The target is an HTH araC/xylS-type domain-containing protein from Ruegeria.

Target sequence: MPGQNAERRVDIVALTDVVDALVRDGRATIQSVAKEMGMSSRSLQRYLAVSGFTFSDIRNQAVNHAAMTMLTHSELSIAAVSKRLGYNNPSSFTRAFVRWNGATPGIYRRQMLKKKS

Starting minibinder sequence: MSEEERKLEEAIKEIGKLKDEILKLAAELGIDDEELSNALFDIYQFAVIWGKRARKDPGAAPQALKQARKHLEKLRRKRKELRDKLREKRRRR

In silico complex, binder last:
């Protein structure tokens, strides 16, 4: 086990909750998440790396989850969803979403809204 | 459930099984490695968390499955490593 002072075990549920909350405000950075966890950015990154995770892995999962929720539970435009998640332009968001899900945000929204009826 | 959702659930179960097998092999080797134990638990807990997201939002299953498979590959390599060490230890005795 890492030392009990600086490298104690991270609460994964708490980490996930913090990342989810900050993602929805477009504020999820390694710095902001580590601050909420009471850790340095370096310590958080190193802790995750032992398990084979990067911060980007965790953030991208949370961003994708938040994006899917916004696309299906609001009438926000794709550009507005992108902006809320912290992307400076919708093209960057769309590319990431396609990479993760194999469909554009617009196509995803249409498909999910059809399933709701 | 979609095919990707089924594969994800199977991958999560296999991650749990590999975690238990690796811990057992470590114990048989006399290894008391809390860092390994914590990593195994964390890998399993992330898989469970992301699996729950995919049950709620099935479109999340492909991303979760890709990550689960990456970790499965690592866990299988670790299991082989420890099995090889145990075999070598027994040969020396």
């Amino acid at each position: 086990m890492p030392g009990q002072n600086a490298e104690r075990r991270v609460d994964i549920v708490a980490l996930t909750d913090v990342v989810d909350a900050l993602v929805r405000d477009g504020r999820a950075t390694i710095q902001s998440v580590a601050k909420e966890m009471g850790m340095s950015s370096r310590s958080l990154q190193r802790y995750l790396a032992v398990s084979g995770f990067t911060f980007s892995d965790i953030r991208n999962q949370a961003v994708n989850h938040a994006a899917m929720t916004m696309l299906t539970h609001s009438e926000l435009s794709i550009a507005a969803v992108s902006k809320r998640l912290g992307y400076n332009n919708p093209s960057s968001f769309t590319r990431a979403f396609v990479r993760w899900n194999g469909a554009t945000p617009g196509i995803y929204r249409r498909q999910m809204l059809k399933k709701k009826s | 459930m979609s095919e990707e959702e089924r594969k994800l659930e199977e991958a999560i179960k296999e991650i749990g099984k590999l975690k238990d097998e690796i811990l057992k092999l470590a114990a048989e080797l006399g290894i008391d490695d809390e860092e390994l134990s914590n990593a195994l638990f964390d890998i399993y807990q992330f898989a469970v968390i992301w699996g729950k997201r995919a049950r709620k939002d099935p479109g999340a299953a492909p991303q979760a499955l890709k990550q689960a498979r990456k970790h499965l590959e690592k866990l299988r390599r670790k299991r082989k490593e420890l099995r090889d060490k145990l075999r070598e230890k027994r040969r020396r005795r």

Every structure here is a computed model, and every effect on binding is a prediction drawn from such models rather than a measurement.

## R53→T and G59→W

The binder swaps R53→T and G59→W are together predicted to be severely damaging, and the starting design remains the running best. R53, on binder helix 2, forms a salt bridge with target D20 and rests against H65, while G59, on helix 3, only grazes target M68, N101 and Y108. Threonine has neither arginine's reach nor its charge, and tryptophan adds considerable bulk. Either could be responsible, but the mutant cannot be placed reliably on the target.

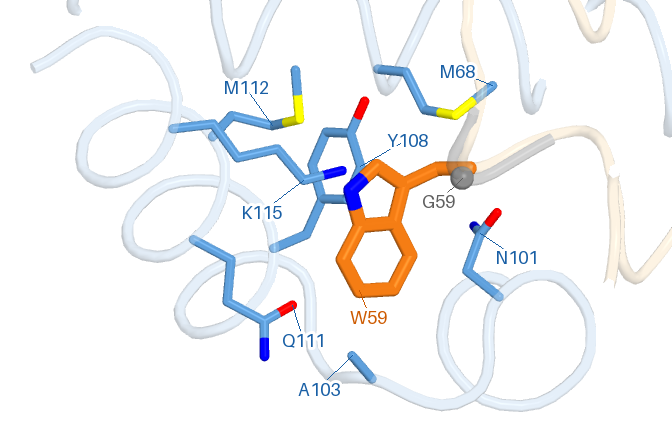
Binder G59→W near target M68, N101 and Y108, with the old side chain in gray, the new one in orange and target residues in blue. Only one of the repeated predictions is pictured each time, with dashes for its possible hydrogen bonds; only those that persist from model to model count as bonds in the text.

## A64→V

On binder helix 3, A64→V is predicted to be tolerated, leaving the running best unchanged. Alanine makes no consistent contact with the target, and valine merely brushes target Q61. Binder I49 also picks up target V13. There seems to be room for a slightly larger side chain at position 64, but little reward for it.

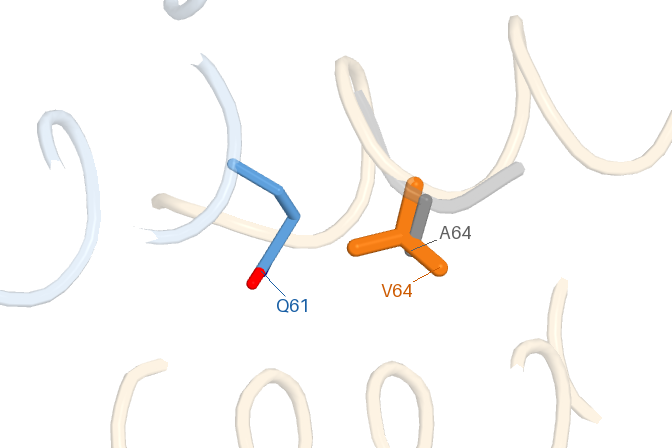
Binder A64→V beside target Q61.

## F46→Y

The swap F46→Y, on binder helix 2, is predicted to be advantageous and is carried forward in the new running best. Phenylalanine lies against a hydrophobic patch formed by target I12, L48, F53 and I58. Tyrosine gives up L48, keeps the others, and both touches and hydrogen-bonds to target Q61. The likely benefit is that the ring still covers the patch while its hydroxyl finds a polar partner at the rim.

Neighboring binder residues adjust too. D42 gains a hydrogen bond to the backbone of target I12, I49 meets V13, and W50 trades F53 for A62, while F41 and Q45 lose their contacts with R9 and I12, respectively.

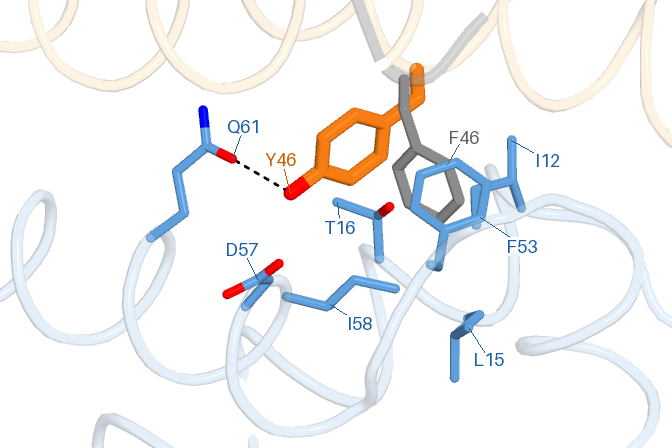
Binder F46→Y among target I12, F53, I58 and Q61.

## I49→T and K74→H

Combining I49→T with K74→H is predicted to be damaging, so neither swap is kept. On binder helix 2, I49 covers target V13 and T16, whereas the smaller, more polar threonine scarcely reaches V13. On helix 3, K74 leans on target G52, but histidine finds no lasting partner. Binder D42 also loses its backbone hydrogen bond to target I12. Reduced nonpolar coverage is a plausible cause, although the swaps cannot be separated.

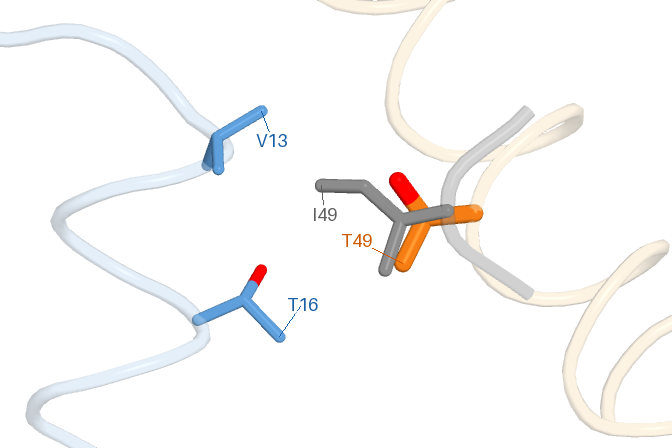
Binder I49→T beside target V13 and T16.

## Y46→A

For binder Y46→A, the predicted effect is severely damaging, and tyrosine stays. Alanine removes the ring that lies against target I12, F53 and I58, along with the hydroxyl that bonds to Q61. No dependable model of the complex emerges. Because this is a single swap, it points to position 46 as an anchor of the interface.

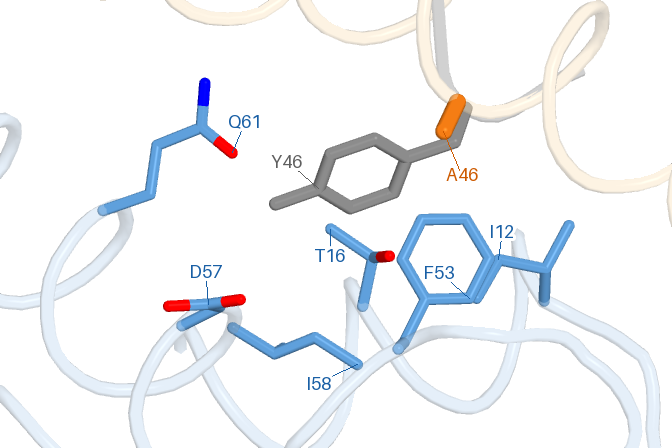
Binder Y46→A with target I12, F53, I58 and Q61.

## E35→D and A64→L

The mutant carrying E35→D and A64→L is predicted to suffer heavy damage to binding and is set aside. On binder helix 2, aspartate retains the contact E35 makes with target V50. Leucine presses against target Q61, which A64 only skims. Despite some new contacts elsewhere, binder W50 loses target Q61 and A62, and D42 loses its bond to the I12 backbone. Leucine may be crowding the area around Q61, but a contribution from E35→D cannot be excluded.

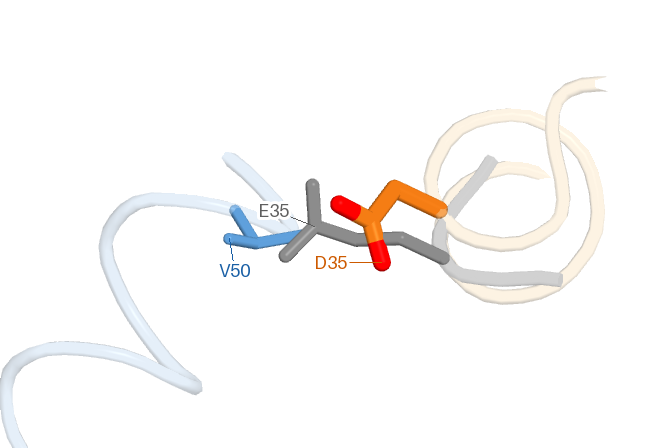
Binder E35→D beside target V50.

## K74→E

Reversing a binder charge with K74→E is predicted to be tolerated, and the running best keeps its lysine. K74 rests on the target's loop residue G52, while glutamate only grazes S51 and G52. Neither forms a salt bridge with the target, which may explain the indifference to charge. This also makes I49→T the likelier culprit in its earlier pairing with K74→H.

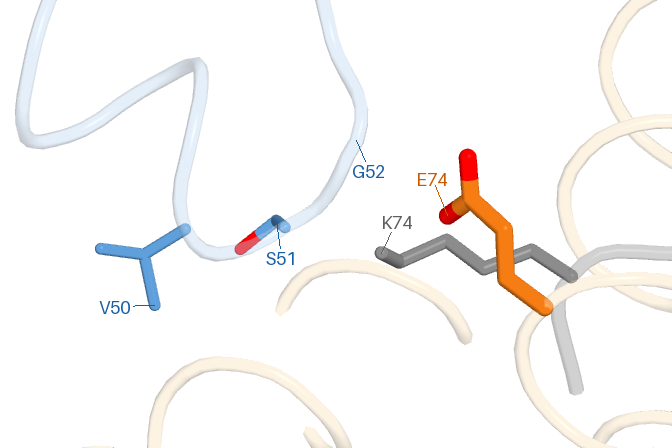
Binder K74→E near target V50, S51 and G52.

## Y46→V and K74→E

Pairing Y46→V with K74→E is predicted to be severely damaging, and the running best stands. Glutamate again makes only glancing contact with target G52. Valine still touches target I12 and F53 but loses I58 and Q61, including the hydrogen bond. Binder W50 also comes away from target A62 and H65. Since K74→E is tolerated alone, the loss most likely comes from Y46→V: a hydrophobic side chain seems insufficient without the reach of an aromatic ring.

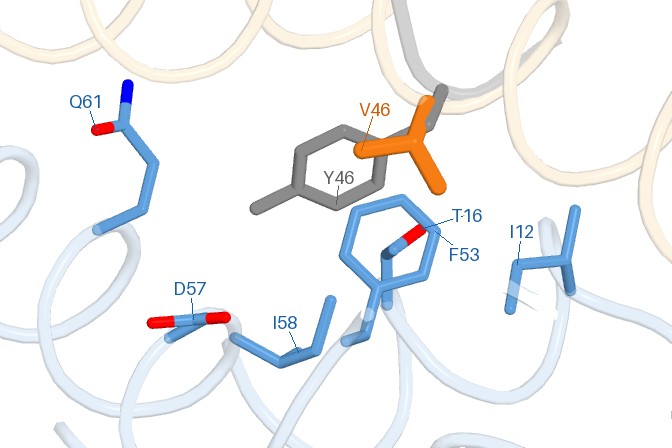
Binder Y46→V with target I12, F53, I58 and Q61.

## D42→W

On binder helix 2, D42→W is predicted to be highly damaging and is not retained. Aspartate sits against target I12 and Y47, hydrogen-bonding to the backbone of the former and the side chain of the latter. Tryptophan spreads across target V10, I12, L15, Y47, L48, S51 and F53 but makes neither bond. Broader contact apparently cannot replace a small, well-placed hydrogen-bond acceptor.

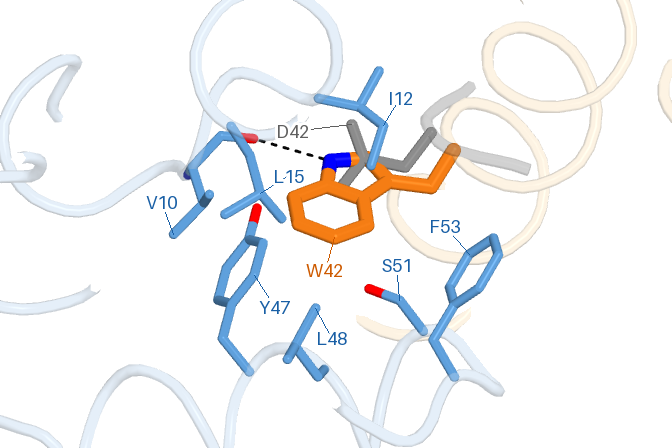
Binder D42→W among target V10, I12, L15, Y47, L48, S51 and F53.

## D42→E and K74→Q

With D42→E and K74→Q, the prediction is damaging, and both swaps are dropped. Binder E42 preserves the hydrogen bonds to target Y47 and the I12 backbone, and exchanges packing against Y47 for contact with D11. Q74 only brushes target S51 and G52. The contacts do not clearly explain the loss. Given that position 74 tolerates glutamate, one possibility is that the longer acid at 42 fits less comfortably beside the target's acidic D11.

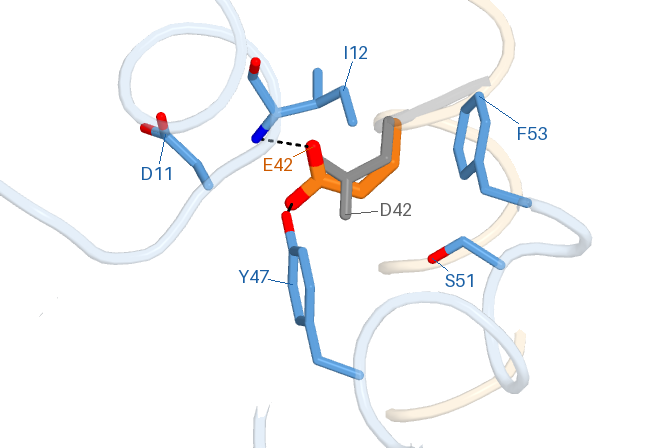
Binder D42→E near target D11, I12 and Y47.

## D42→A and Q67→R

The swaps D42→A and Q67→R are jointly predicted to be severely damaging, so the running best is unchanged. Alanine keeps contact with target I12 but cannot make aspartate's hydrogen bonds. On binder helix 3, Q67 only skims target D57 and Q61, whereas arginine forms a salt bridge with that D57. The new ion pair does not rescue the mutant. The result fits a need for hydrogen bonding at 42, though the effect of Q67→R alone is unknown.

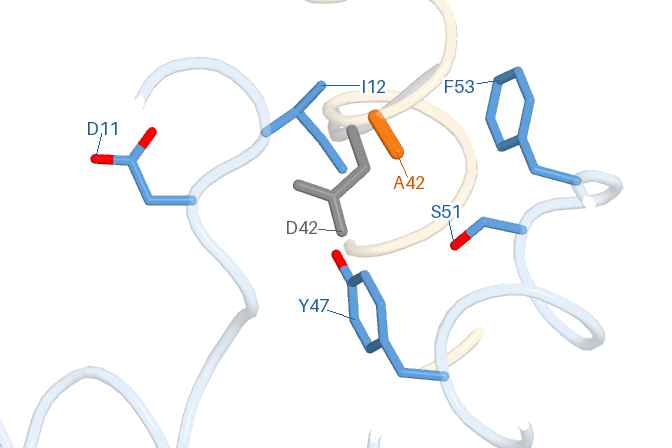
Binder D42→A near target I12 and Y47.

## Y46→D and R53→Y

Severe damage is predicted for Y46→D with R53→Y, and neither is carried forward. Aspartate replaces the binder's ring with a charge facing hydrophobic target I12, F53 and I58. Tyrosine at 53 removes the positive charge that pairs with target D20. The mutant has no reliable bound arrangement, and either change could plausibly account for that.

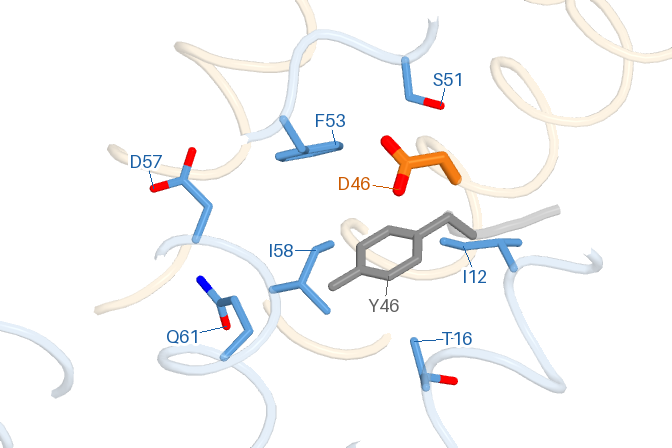
Binder Y46→D with target I12, F53, I58 and Q61.

## W50→R and R53→K

Two swaps on binder helix 2, W50→R and R53→K, are predicted to be damaging and leave the running best in place. Lysine maintains both the salt bridge to target D20 and the contact with H65. W50 lies across target Q61, A62 and H65, whereas arginine hydrogen-bonds to the side chain and backbone of Q61 but loses A62 and H65. Binder I49 also loses target T16. The missing aromatic surface may be the main cost, although lysine could also be a poorer partner for D20.

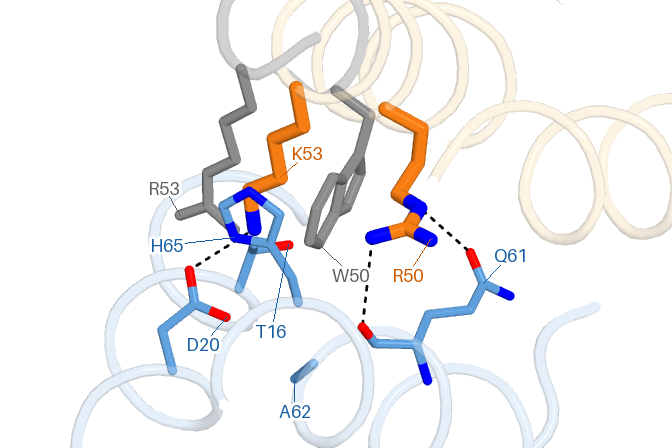
Binder W50→R and R53→K with target D20, Q61, A62 and H65.

## A64→F

The binder swap A64→F is predicted to be highly damaging, and alanine is retained. For all its size, phenylalanine only grazes target Q61, as alanine does. Elsewhere, binder W50 gains a hydrogen bond to Q61 but loses A62 and H65, and D42 loses its bond to the I12 backbone. With valine tolerated and the leucine mutant faring badly, the pattern suggests that bulk at 64 disturbs the surrounding fit.

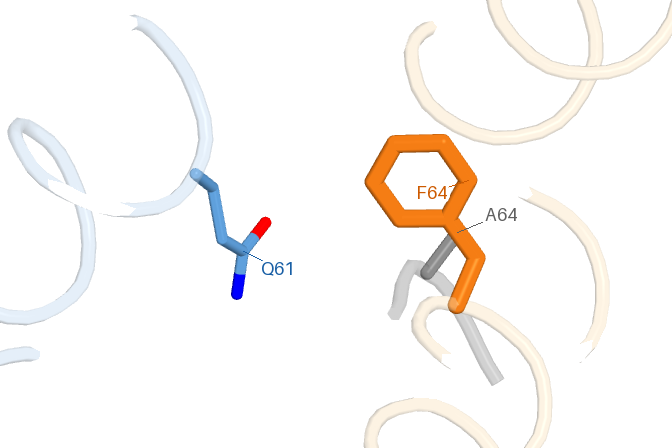
Binder A64→F beside target Q61.

## H71→L

On binder helix 3, H71→L is predicted to be damaging, so histidine stays. H71 rests against the target's loop residue F53, which leucine hardly reaches. New hydrogen bonds appear elsewhere, but binder A39 loses target S51, and W50 loses A62 and H65. A flat, polar ring appears to suit this loop better than a branched aliphatic side chain.

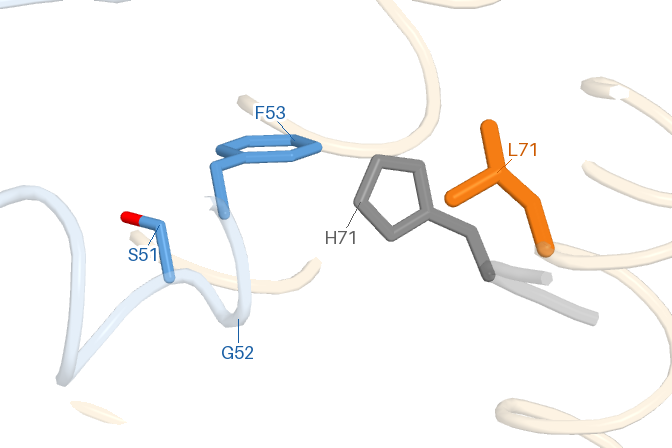
Binder H71→L near target S51, G52 and F53.

## E35→R and R53→P

Together, E35→R and R53→P are predicted to be severely damaging and are discarded. The first reverses the binder's charge beside target V50. The second removes the salt bridge to target D20 and puts a proline into helix 2, where it may disrupt backbone hydrogen bonding. Proline is the more obvious suspect, but the mutant's placement is too uncertain to reveal new contacts.

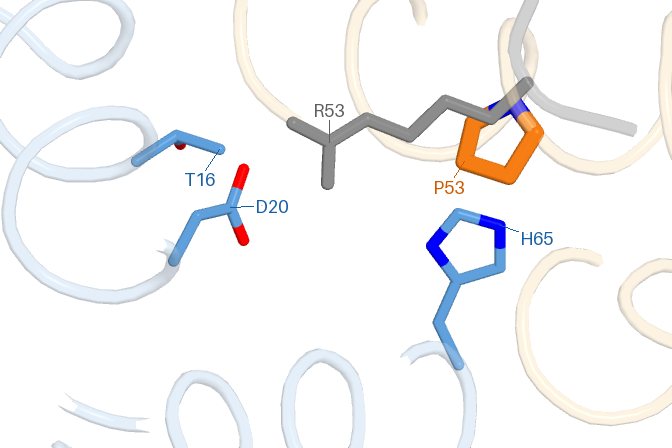
Binder R53→P near target T16, D20 and H65, with the mutant laid onto the earlier design's pose.

## R53→Y and K70→E

For R53→Y with K70→E, the predicted outcome is severely damaging, and the running best holds. Binder R53 pairs with target D20, and K70, on helix 3, pairs with target D57. Tyrosine removes one positive charge, while glutamate sets an acid opposite an acid. No trustworthy complex results. Every mutant lacking a basic residue at 53 behaves this way, although each also carries another swap.

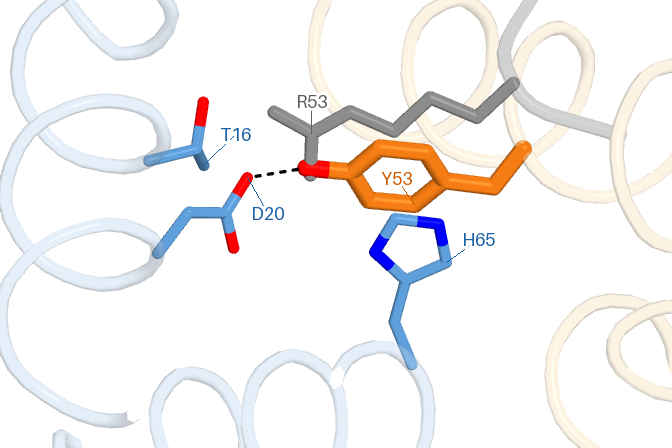
Binder R53→Y near target T16, D20 and H65.

## W50→Y and A60→V

The combination of W50→Y and A60→V is predicted to be advantageous and becomes the running best. Binder Y50 stays against target Q61 and gives up tryptophan's packing on A62 and H65, but hydrogen-bonds to the backbone of Q61 and A62. On helix 3, V60 settles against target H65, which A60 only skims. Binder I43 and K74 gain contact with target S51, while binder D57 loses a hydrogen bond to H65.

The swaps may be complementary, with tyrosine keeping a ring beside Q61 and valine covering the histidine that tryptophan leaves. Neither is tested alone, so the credit belongs to the pair.

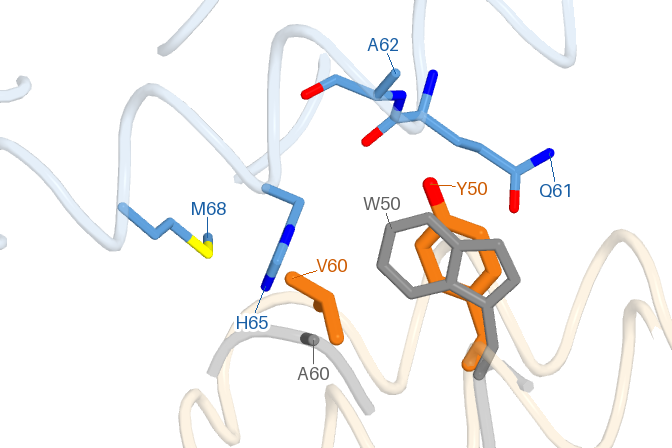
Binder W50→Y and A60→V with target Q61, A62, H65 and M68.

## What the target wants from a binder

The best design overall carries F46→Y, W50→Y and A60→V. It has a confidently modelled interface and is predicted to bind much better than the starting design.

Final sequence: MSEEERKLEEAIKEIGKLKDEILKLAAELGIDDEELSNALFDIYQYAVIYGKRARKDPGVAPQALKQARKHLEKLRRKRKELRDKLREKRRRR

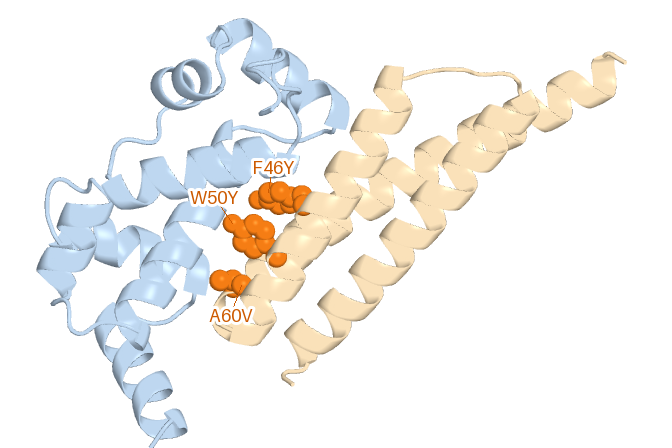
The final complex, with the target in pale blue, the binder in pale orange and the side chains that differ from the start as orange spheres.

The predictions favor an interface carried mainly by binder helix 2. Position 46 needs an aromatic ring against target I12, F53 and I58, preferably tyrosine, which also bonds to Q61. Position 42 favors aspartate, bonding to target Y47 and the I12 backbone. Evidence from paired swaps supports isoleucine at 49 over target V13 and T16, a basic residue at 53 opposite D20, and tyrosine at 50 together with valine at 60 along Q61, A62 and H65.

On helix 3, the models prefer histidine at 71 against target F53 and a small residue at 64. Lysine at 70 supplies a salt bridge to target D57, though its contribution is not isolated, while position 74 accepts either charge.

The changes to avoid, by these predictions, are shrinking the ring at 46, replacing the acid at 42, removing the positive charge at 53 and adding bulk at 64. Extra contact or a new salt bridge is not expected to compensate for disturbing those positions.